Fitting an antibody to a Bacillus group-specific protein

The surface this antibody covers is a patch of strands and loops on a group-specific protein from Bacillus. Exposed hydrophobic side chains fill its middle, with an acidic edge on one side and the target's polar tail on the other. The binder is an Fv, the paired variable domains of a heavy chain (HC) and a light chain (LC). All structures and binding effects here are predicted by computer, and none has been measured.

The target sequence, which may be one domain of the protein: MRVFFRSESGELILDSKNEDVASLMAVLRETNSIKIGLFNYDVKKYKLEYYRHPKNEEPEKELNIILERNYNDQ

The starting antibody: VH: QVQLVQSGAEVKKPGSSVKVSCKASGYTFTSQTIHWVRQAPGQGLEWMGWINLKNGNTQYNEKFKGRVTITADKSTSTAYMELSSLRSEDTAVYYCARIGDSLDYWGQGTTVTVSS VL: DIQMTQSPSSLSASVGDRVTITCKASQNIYIQLAWYQQKPGKAPKSLISSSSKLQSGVPSRFSGSGSGTDFTLTISSLQPEDFATYFCQQQFTEPLTFGQGTKVEIK

Co-folded model of the target and the binder:
């Protein structure tokens, strides 16, 4: 499943293909934080989206994780 | 209000070392990283590394591995950058800078001249 | 290491001109790019963070755009105080690399 890390305004901070999303979510829910590049972020929201690609019969799903900058640990 | 004040200019011989200080003031000094960036005359900017002044963690540019040491004195809110085995190519202005959204506050720069 | 390539290396422009500077990353850096202005004998000044976020006190004639590998700094109407060298910097992965700079000169 594709995982997208976005700002509150929707800008893409990072994306990845994750084979074990449950483990990723368990860690993020416990820590409520992630470092991407130089910057630390707090997790604000998880949003699971389903969509149908015009060329695919099976619906695809994406996890969107909304992040906010955390300035305390930079 | 935020200020980064660096030590004065230095003239050094090849093979020696230099230690540049960077004193931070004007805010609570606890959760932000100080970066070191240098600029040779007429050249671009080159990132050297950072130190977290709260916990002392460091990261270095591999280009300088073995020659650069970044340290801090938390009690005086001062970061230090020491560059050893100096070469003529190390002649540059050395800056410290605080990270925020980007490198948002810079020291005045310290000119280091390496000549025989 | 991520290489940052700026274009052009220098340009000549007149007051009032629209100036565009580009920065290309050798790898995807998403939006983690900053722009700096540097005048002779001075430390760099931050203009733009996160590709497009205007820093406090920076005039609105400056704007940034791009994501992935291609980024642009635009000065909509060049002023006398804008003659300087401009650098991009990626902040996605260490070592934090700068572009080689773009010198904006008076025509």
């Amino acid at each position: 499943m594709r995982v997208f890390f976005r700002s509150e305004s929707g800008e893409l901070i990072l994306d990845s293909k994750n084979e074990d999303v449950a483990s990723l979510m368990a860690v993020l829910r416990e820590t409520n934080s992630i470092k991407i590049g130089l910057f630390n972020y707090d997790v604000k929201k998880y949003k699971l989206e389903y969509y149908r690609h015009p060329k695919n019969e099976e619906p695809e799903k994406e996890l969107n994780i909304i992040l906010e900058r955390n300035y305390n640990d930079q | 209000q935020v200020q980064l004040v660096q030590s004065g200019a230095e003239v050094k011989k090849p093979g020696s070392s230099v230690k540049v200080s960077c004193k931070a003031s004007g805010y609570t000094f606890t959760s932000q990283t100080i970066h070191w960036v240098r600029q040779a005359p007429g050249q671009g900017l080159e990132w050297m590394g950072w130190i977290n002044l709260k916990n002392g963690n460091t990261q270095y540019n591999e280009k300088f591995k073995g020659r650069v040491t970044i340290t801090a004195d938390k009690s005086t809110s001062t970061a230090y950058m020491e560059l050893s085995s100096l070469r003529s190519e190390d002649t540059a202005v050395y800056y410290c800078a605080r990270i925020g959204d980007s490198l948002d506050y810079w020291g005045q720069g310290t000119t280091v001249t390496v000549s025989s | 290491d991520i290489q940052m390539t700026q274009s052009p290396s220098s340009l000549s422009a007149s007051v009032g001109d629209r100036v565009t500077i580009t920065c290309k990353a050798s790898q995807n850096i998403y939006i983690q790019l900053a722009w700096y202005q540097q005048k002779p004998g001075k430390a760099p000044k931050s203009l733009i963070s996160s590709s497009s976020k205007l820093q406090s006190g920076v005039p609105s004639r400056f704007s940034g755009s791009g994501s992935g590998t291609d980024f642009t700094l635009t000065i909509s109407s060049l002023q006398p105080e804008d003659f300087a060298t401009y650098f991009c910097q990626q902040q996605f992965t260490e070592p934090l690399t700068f572009g080689q700079g773009t010198k904006v000169e008076i025509k």

Numbering runs sequentially along each chain, without an antibody numbering scheme. Binder residues carry HC or LC, and unprefixed residues belong to the target. At the start, LC CDR1 lies along Glu11 to Asp15, both CDR3 loops meet at Leu38 and Phe39, and the HC holds the tail from Arg69 to Gln74. Each round alters the parent, meaning the best design so far.

Round 1 makes the substitution HC Gly100Arg in CDR3, and computed binding goes up. Glycine offers only a backbone hydrogen bond to Arg69. Arginine keeps it, adds another to Gln74 and lays its long side chain against Tyr71. The fuller grip on the tail probably outweighs a hydrogen bond lost between LC Gln32 and the Ile36 backbone. This design becomes the parent.

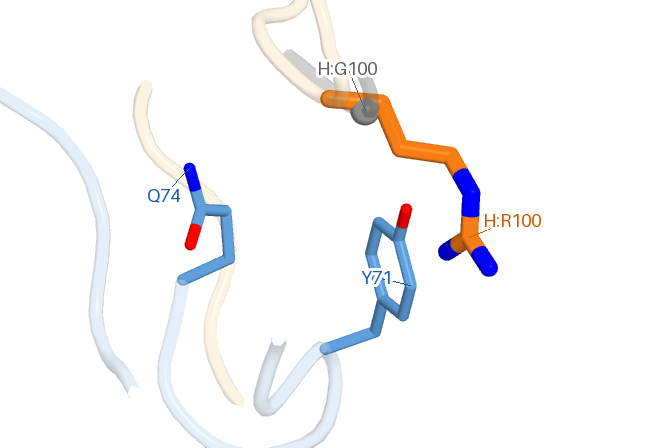
HC Gly100Arg beside Tyr71 and Gln74, with the old side chain in gray, the new one in orange and target residues in blue. Only one of the repeated predictions is pictured each time, with dashes for its possible hydrogen bonds; only those that persist from model to model count as bonds in the text.

Round 2 pairs HC Thr33Ser with LC Gln32Phe, both in CDR1 loops, and is predicted to diminish binding. HC Thr33 hydrogen bonds to the Gln74 backbone, whereas serine hardly reaches that residue. The phenylalanine settles against Ile13, Ile36 and Phe39, which glutamine only grazes, but nearby LC Tyr30 loses contact with Leu12 and Ile13 and a hydrogen bond to Asp15. Either substitution could be responsible, and neither is kept.

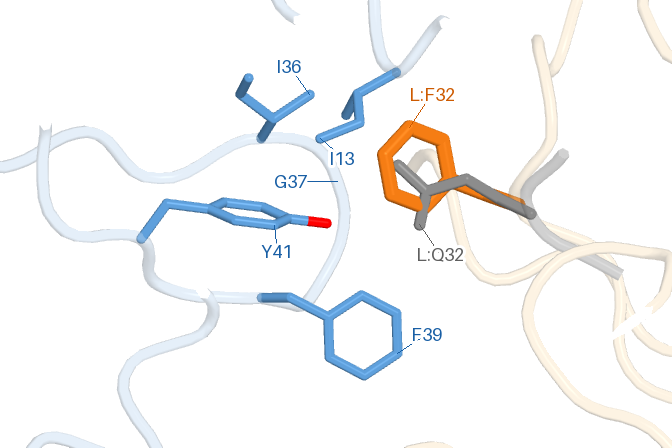
LC Gln32Phe with Ile13, Ile36, Gly37, Phe39 and Tyr41.

Round 3 tries LC Gln32Phe alone, which is expected to reduce affinity. The ring finds the same three hydrophobic partners, a sensible match on paper. However, LC Tyr30 lets go of Leu12, LC Ile31 trades Glu11 for Ile13, and HC His35 leaves Leu38. In this parent, making room for the ring seems to cost more than it returns.

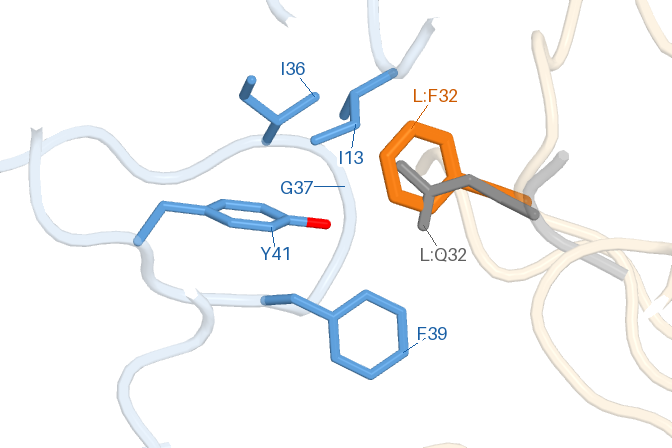
LC Gln32Phe amid Ile13, Ile36, Gly37, Phe39 and Tyr41.

In round 4, HC Trp50Phe in CDR2 comes with LC Tyr30Phe, and computed binding goes down. HC position 50 is peripheral with either ring. LC Tyr30, by contrast, spans Leu12 to Asp15 and hydrogen bonds to the aspartate, while phenylalanine retains only Ile13 and Leu14. The missing hydroxyl is the likelier cause, though the pairing prevents a firm assignment.

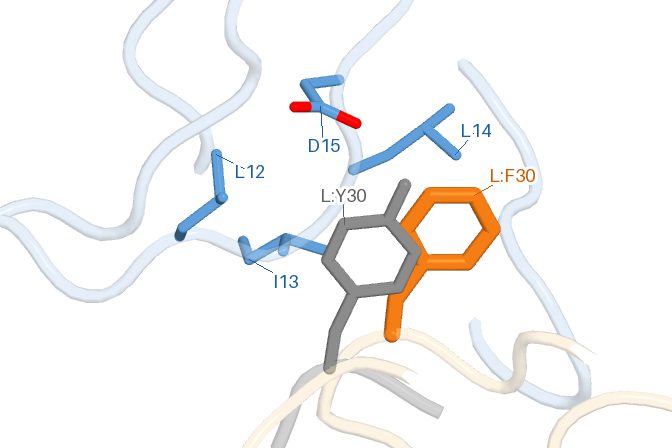
LC Tyr30Phe with Leu12, Ile13, Leu14 and Asp15.

Round 5 combines LC Tyr30Ile with LC Phe92Leu in CDR3 and is predicted to diminish binding sharply. In the parent, both aromatic rings rest on Leu14. With two smaller aliphatic side chains, the complex cannot be modelled reliably, so there are no new contacts to interpret. The parent stays.

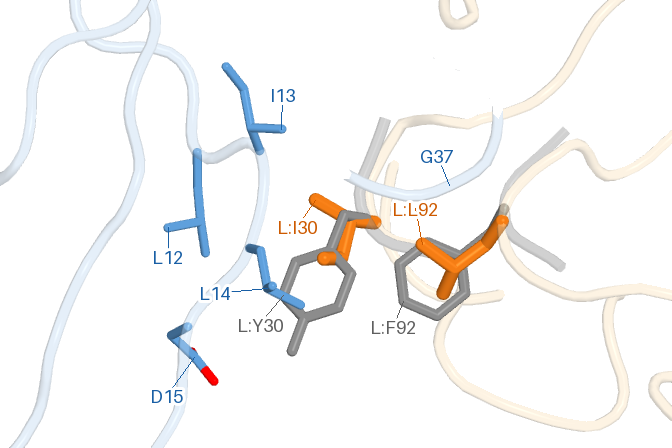
LC Tyr30Ile and LC Phe92Leu with Leu12, Ile13, Leu14, Asp15 and Gly37.

LC Leu96Asp, the CDR3 substitution of round 6, is expected to reduce affinity. Aspartate touches Leu38 just as leucine does, but HC Ile99 loses its own contact there. A carboxylate is costly to strip of water, and a hydrophobic neighbor probably gives little in return.

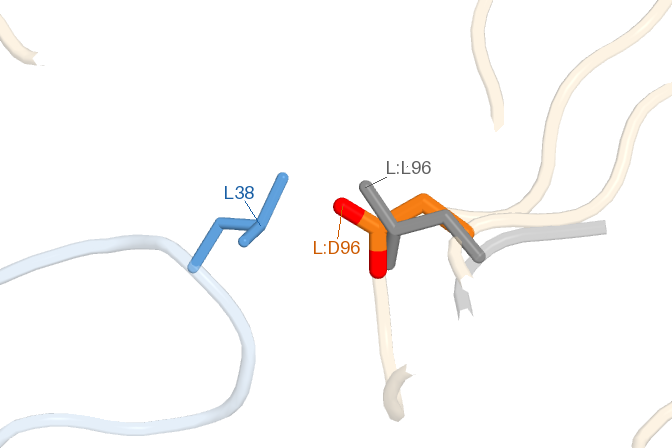
LC Leu96Asp next to Leu38.

With LC Tyr30Thr in round 7, computed binding goes down steeply. Threonine touches Ile13 and hydrogen bonds to its backbone, but gives up Leu12, Leu14 and Asp15. It seems too short to carry a hydroxyl to where tyrosine puts one, and a restored bond from LC Gln32 to the Ile36 backbone does not compensate.

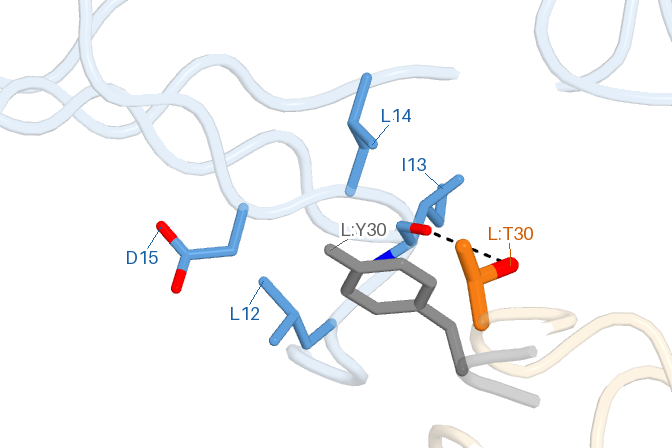
LC Tyr30Thr alongside Leu12, Ile13, Leu14 and Asp15.

Round 8 brings LC Gln32Tyr, which is predicted to diminish binding. Where glutamine makes only glancing contact, tyrosine covers Ile13, Ile36 and Phe39 and hydrogen bonds to Tyr41. Yet HC His35 and HC Ile99 both leave Leu38, and LC Tyr30 leaves Leu12. As in round 3, local gains appear to be paid for elsewhere.

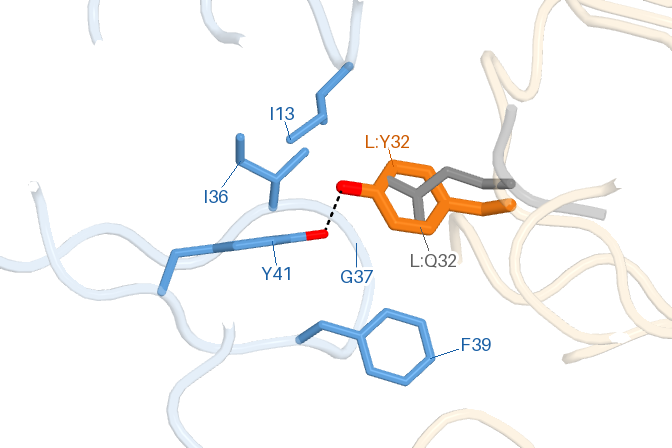
LC Gln32Tyr with Ile13, Ile36, Gly37, Phe39 and Tyr41.

Round 9 joins LC Ser50Lys in CDR2 to LC Glu94Trp in CDR3, and a large drop in affinity is expected. The original residues merely brush Glu11 and Leu38, respectively. Lysine now reaches Phe39 and hydrogen bonds to Tyr41, tryptophan leans on Leu38, and HC His35 loses that leucine. These contacts do not explain so large a decline.

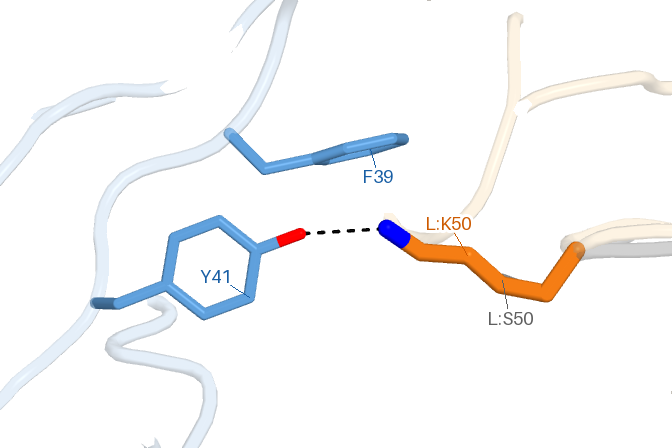
LC Ser50Lys near Phe39 and Tyr41.

For LC Tyr30His in round 10, computed binding goes down. Histidine is aromatic and polar but shorter than tyrosine, and it keeps only Leu14, with no bond to Asp15. LC Ile31 moves from Glu11 onto Leu12 and Ile13, apparently an incomplete replacement.

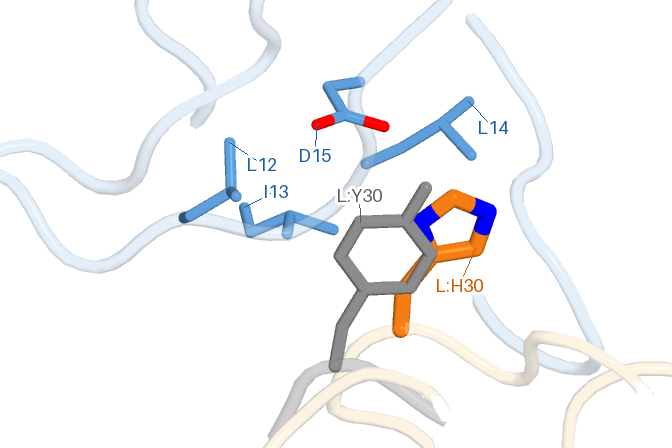
LC Tyr30His with Leu12, Ile13, Leu14 and Asp15.

Round 11 changes both CDR3 loops, with HC Ile99Leu and LC Leu96Ala, and is predicted to boost binding. The new leucine keeps isoleucine's contacts with Leu38 and Phe39, while alanine largely withdraws from Leu38. HC His35 also leaves Leu38, but LC Glu94 closes in on it. Farther out, LC Lys53 forms a salt bridge with Glu11, and HC Lys54 hydrogen bonds to the Asn72 backbone. The reshaped center may let the edges seat better, though neither substitution can be credited alone. Both pass into the new parent.

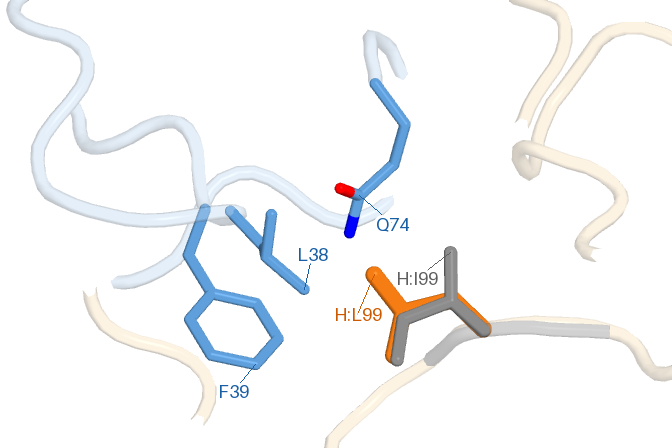
HC Ile99Leu with Leu38, Phe39 and Gln74.

Round 12 tests LC Gln32Phe with LC Glu94Gln, a pair expected to reduce affinity. Phenylalanine extends position 32's contact from Phe39 to Ile13 and Ile36, and LC Gln94 stays against Leu38 as glutamate did. Meanwhile LC Tyr30 loses Leu12 and a hydrogen bond to Asp15, and the LC Lys53 bridge to Glu11 breaks. A looser hold on the acidic edge may be the cost, and the parent stands.

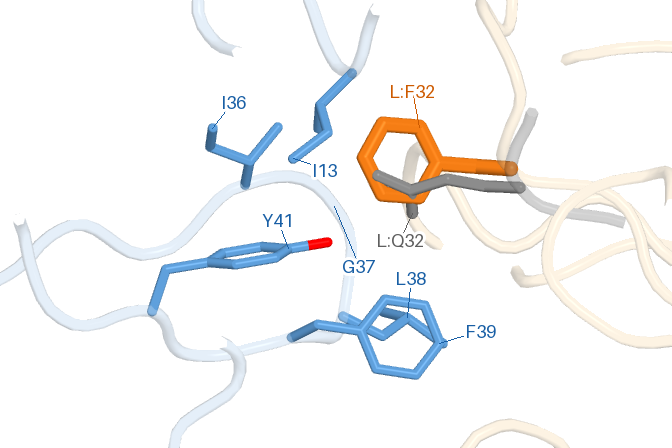
LC Gln32Phe with Ile13, Ile36, Gly37, Leu38, Phe39 and Tyr41.

In round 13, LC Tyr30His is coupled with LC Phe92Glu, and computed binding goes far down. Histidine covers Leu12 to Leu14 but lacks tyrosine's hydrogen bonds to Asp15. Glutamate scarcely meets Leu14, where phenylalanine sat firmly, and the LC Lys53 salt bridge disappears. Trading a ring for a negative charge near this hydrophobic, acid-lined strand plausibly deepens the loss seen with histidine alone, although the parents differ.

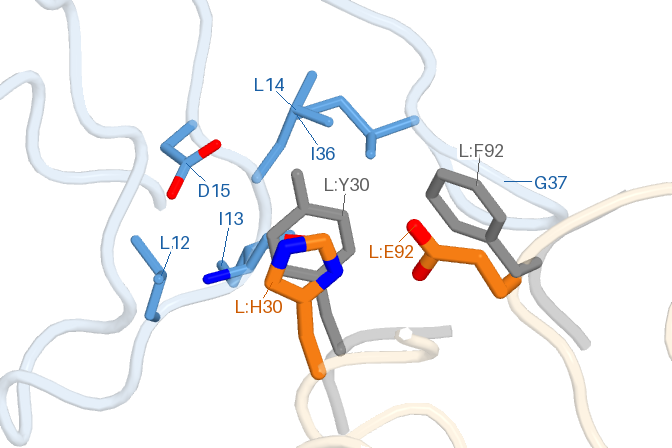
LC Tyr30His and LC Phe92Glu with Leu12, Ile13, Leu14, Asp15, Ile36 and Gly37.

Round 14 makes HC Ser31Asn in CDR1, and predicted binding is essentially unchanged. Serine skims the tail, while asparagine rests against Asn72. HC Lys54, however, loses its hydrogen bond to Asn72 and a salt bridge with Asp73. The effects may cancel, and the serine is retained.

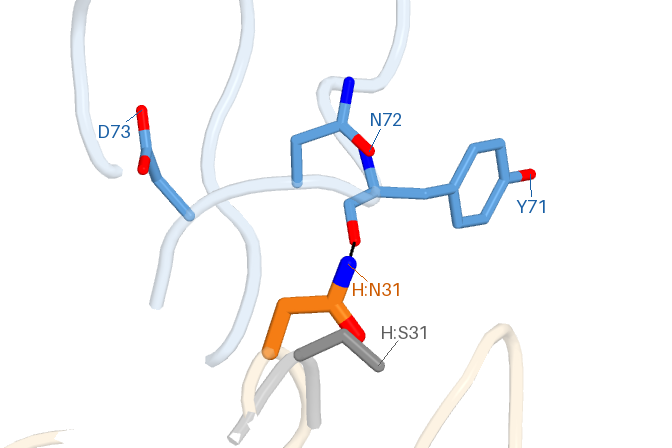
HC Ser31Asn near Tyr71, Asn72 and Asp73.

Round 15 puts LC Ile31Lys beside LC Gln32Phe and is expected to enhance affinity. Isoleucine simply lies against Glu11, whereas lysine forms a salt bridge with it. Phenylalanine adds Ile13 and Ile36 to the Phe39 contact, and this time LC Tyr30 keeps Leu12 and its bonds to Asp15. At the tail, HC Ser31 gains a backbone hydrogen bond with Gln74 as HC Lys54 loses its bridge to Asp73. The lysine may anchor the loop so that the ring fits without unsettling its neighbors, but it is never tested alone. Both substitutions are kept.

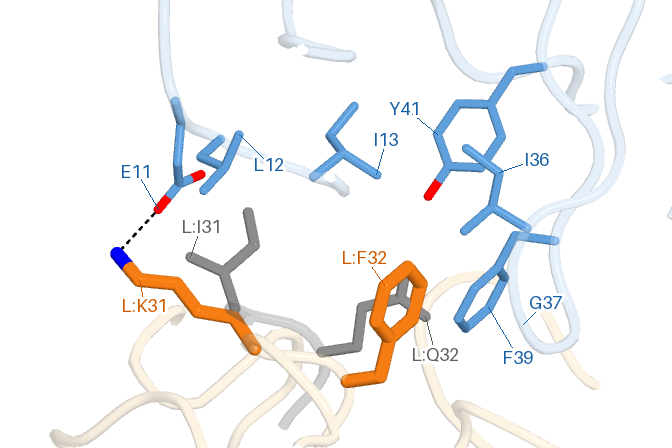
LC Ile31Lys and LC Gln32Phe with Glu11, Leu12, Ile13, Ile36, Gly37, Phe39 and Tyr41.

That design is the best overall, with a confidently modelled interface and far better predicted binding than the start. It carries HC Ile99Leu, HC Gly100Arg, LC Ile31Lys, LC Gln32Phe and LC Leu96Ala.

The final sequence: VH: QVQLVQSGAEVKKPGSSVKVSCKASGYTFTSQTIHWVRQAPGQGLEWMGWINLKNGNTQYNEKFKGRVTITADKSTSTAYMELSSLRSEDTAVYYCARLRDSLDYWGQGTTVTVSS VL: DIQMTQSPSSLSASVGDRVTITCKASQNIYKFLAWYQQKPGKAPKSLISSSSKLQSGVPSRFSGSGSGTDFTLTISSLQPEDFATYFCQQQFTEPATFGQGTKVEIK

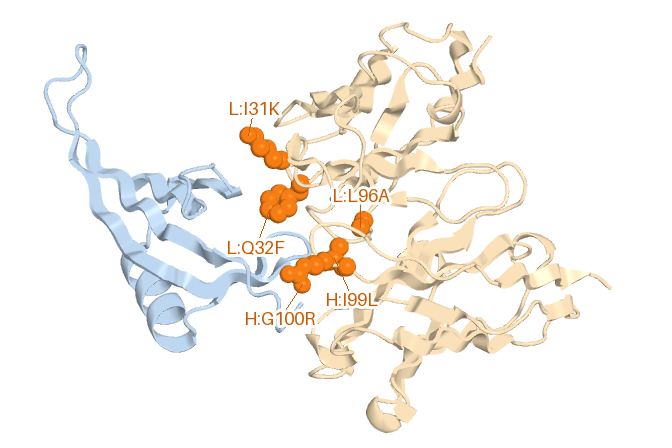
The final complex, with the target in pale blue, the binder in pale orange and side chains that differ from the start as orange spheres.

Along the acidic edge, the predictions favor tyrosine at LC 30, long enough to cover Leu14 and bond to Asp15, with LC Phe92 beside it. They favor phenylalanine at LC 32, over Ile13, Ile36 and Phe39, only when lysine at LC 31 also pairs with Glu11. At the center, Leu38 and Phe39 are held by HC Leu99 and LC Gln91, with a small alanine at LC 96, while LC Glu94 bridges to Lys35. The tail is best served by HC Arg100 against Tyr71, HC Asp101 paired with Arg69, and HC Thr33 bonded to the Gln74 backbone. The predictions argue against shortening LC Tyr30, putting acids at LC 92 or LC 96, and adding bulk that wins local contacts while dislodging established ones.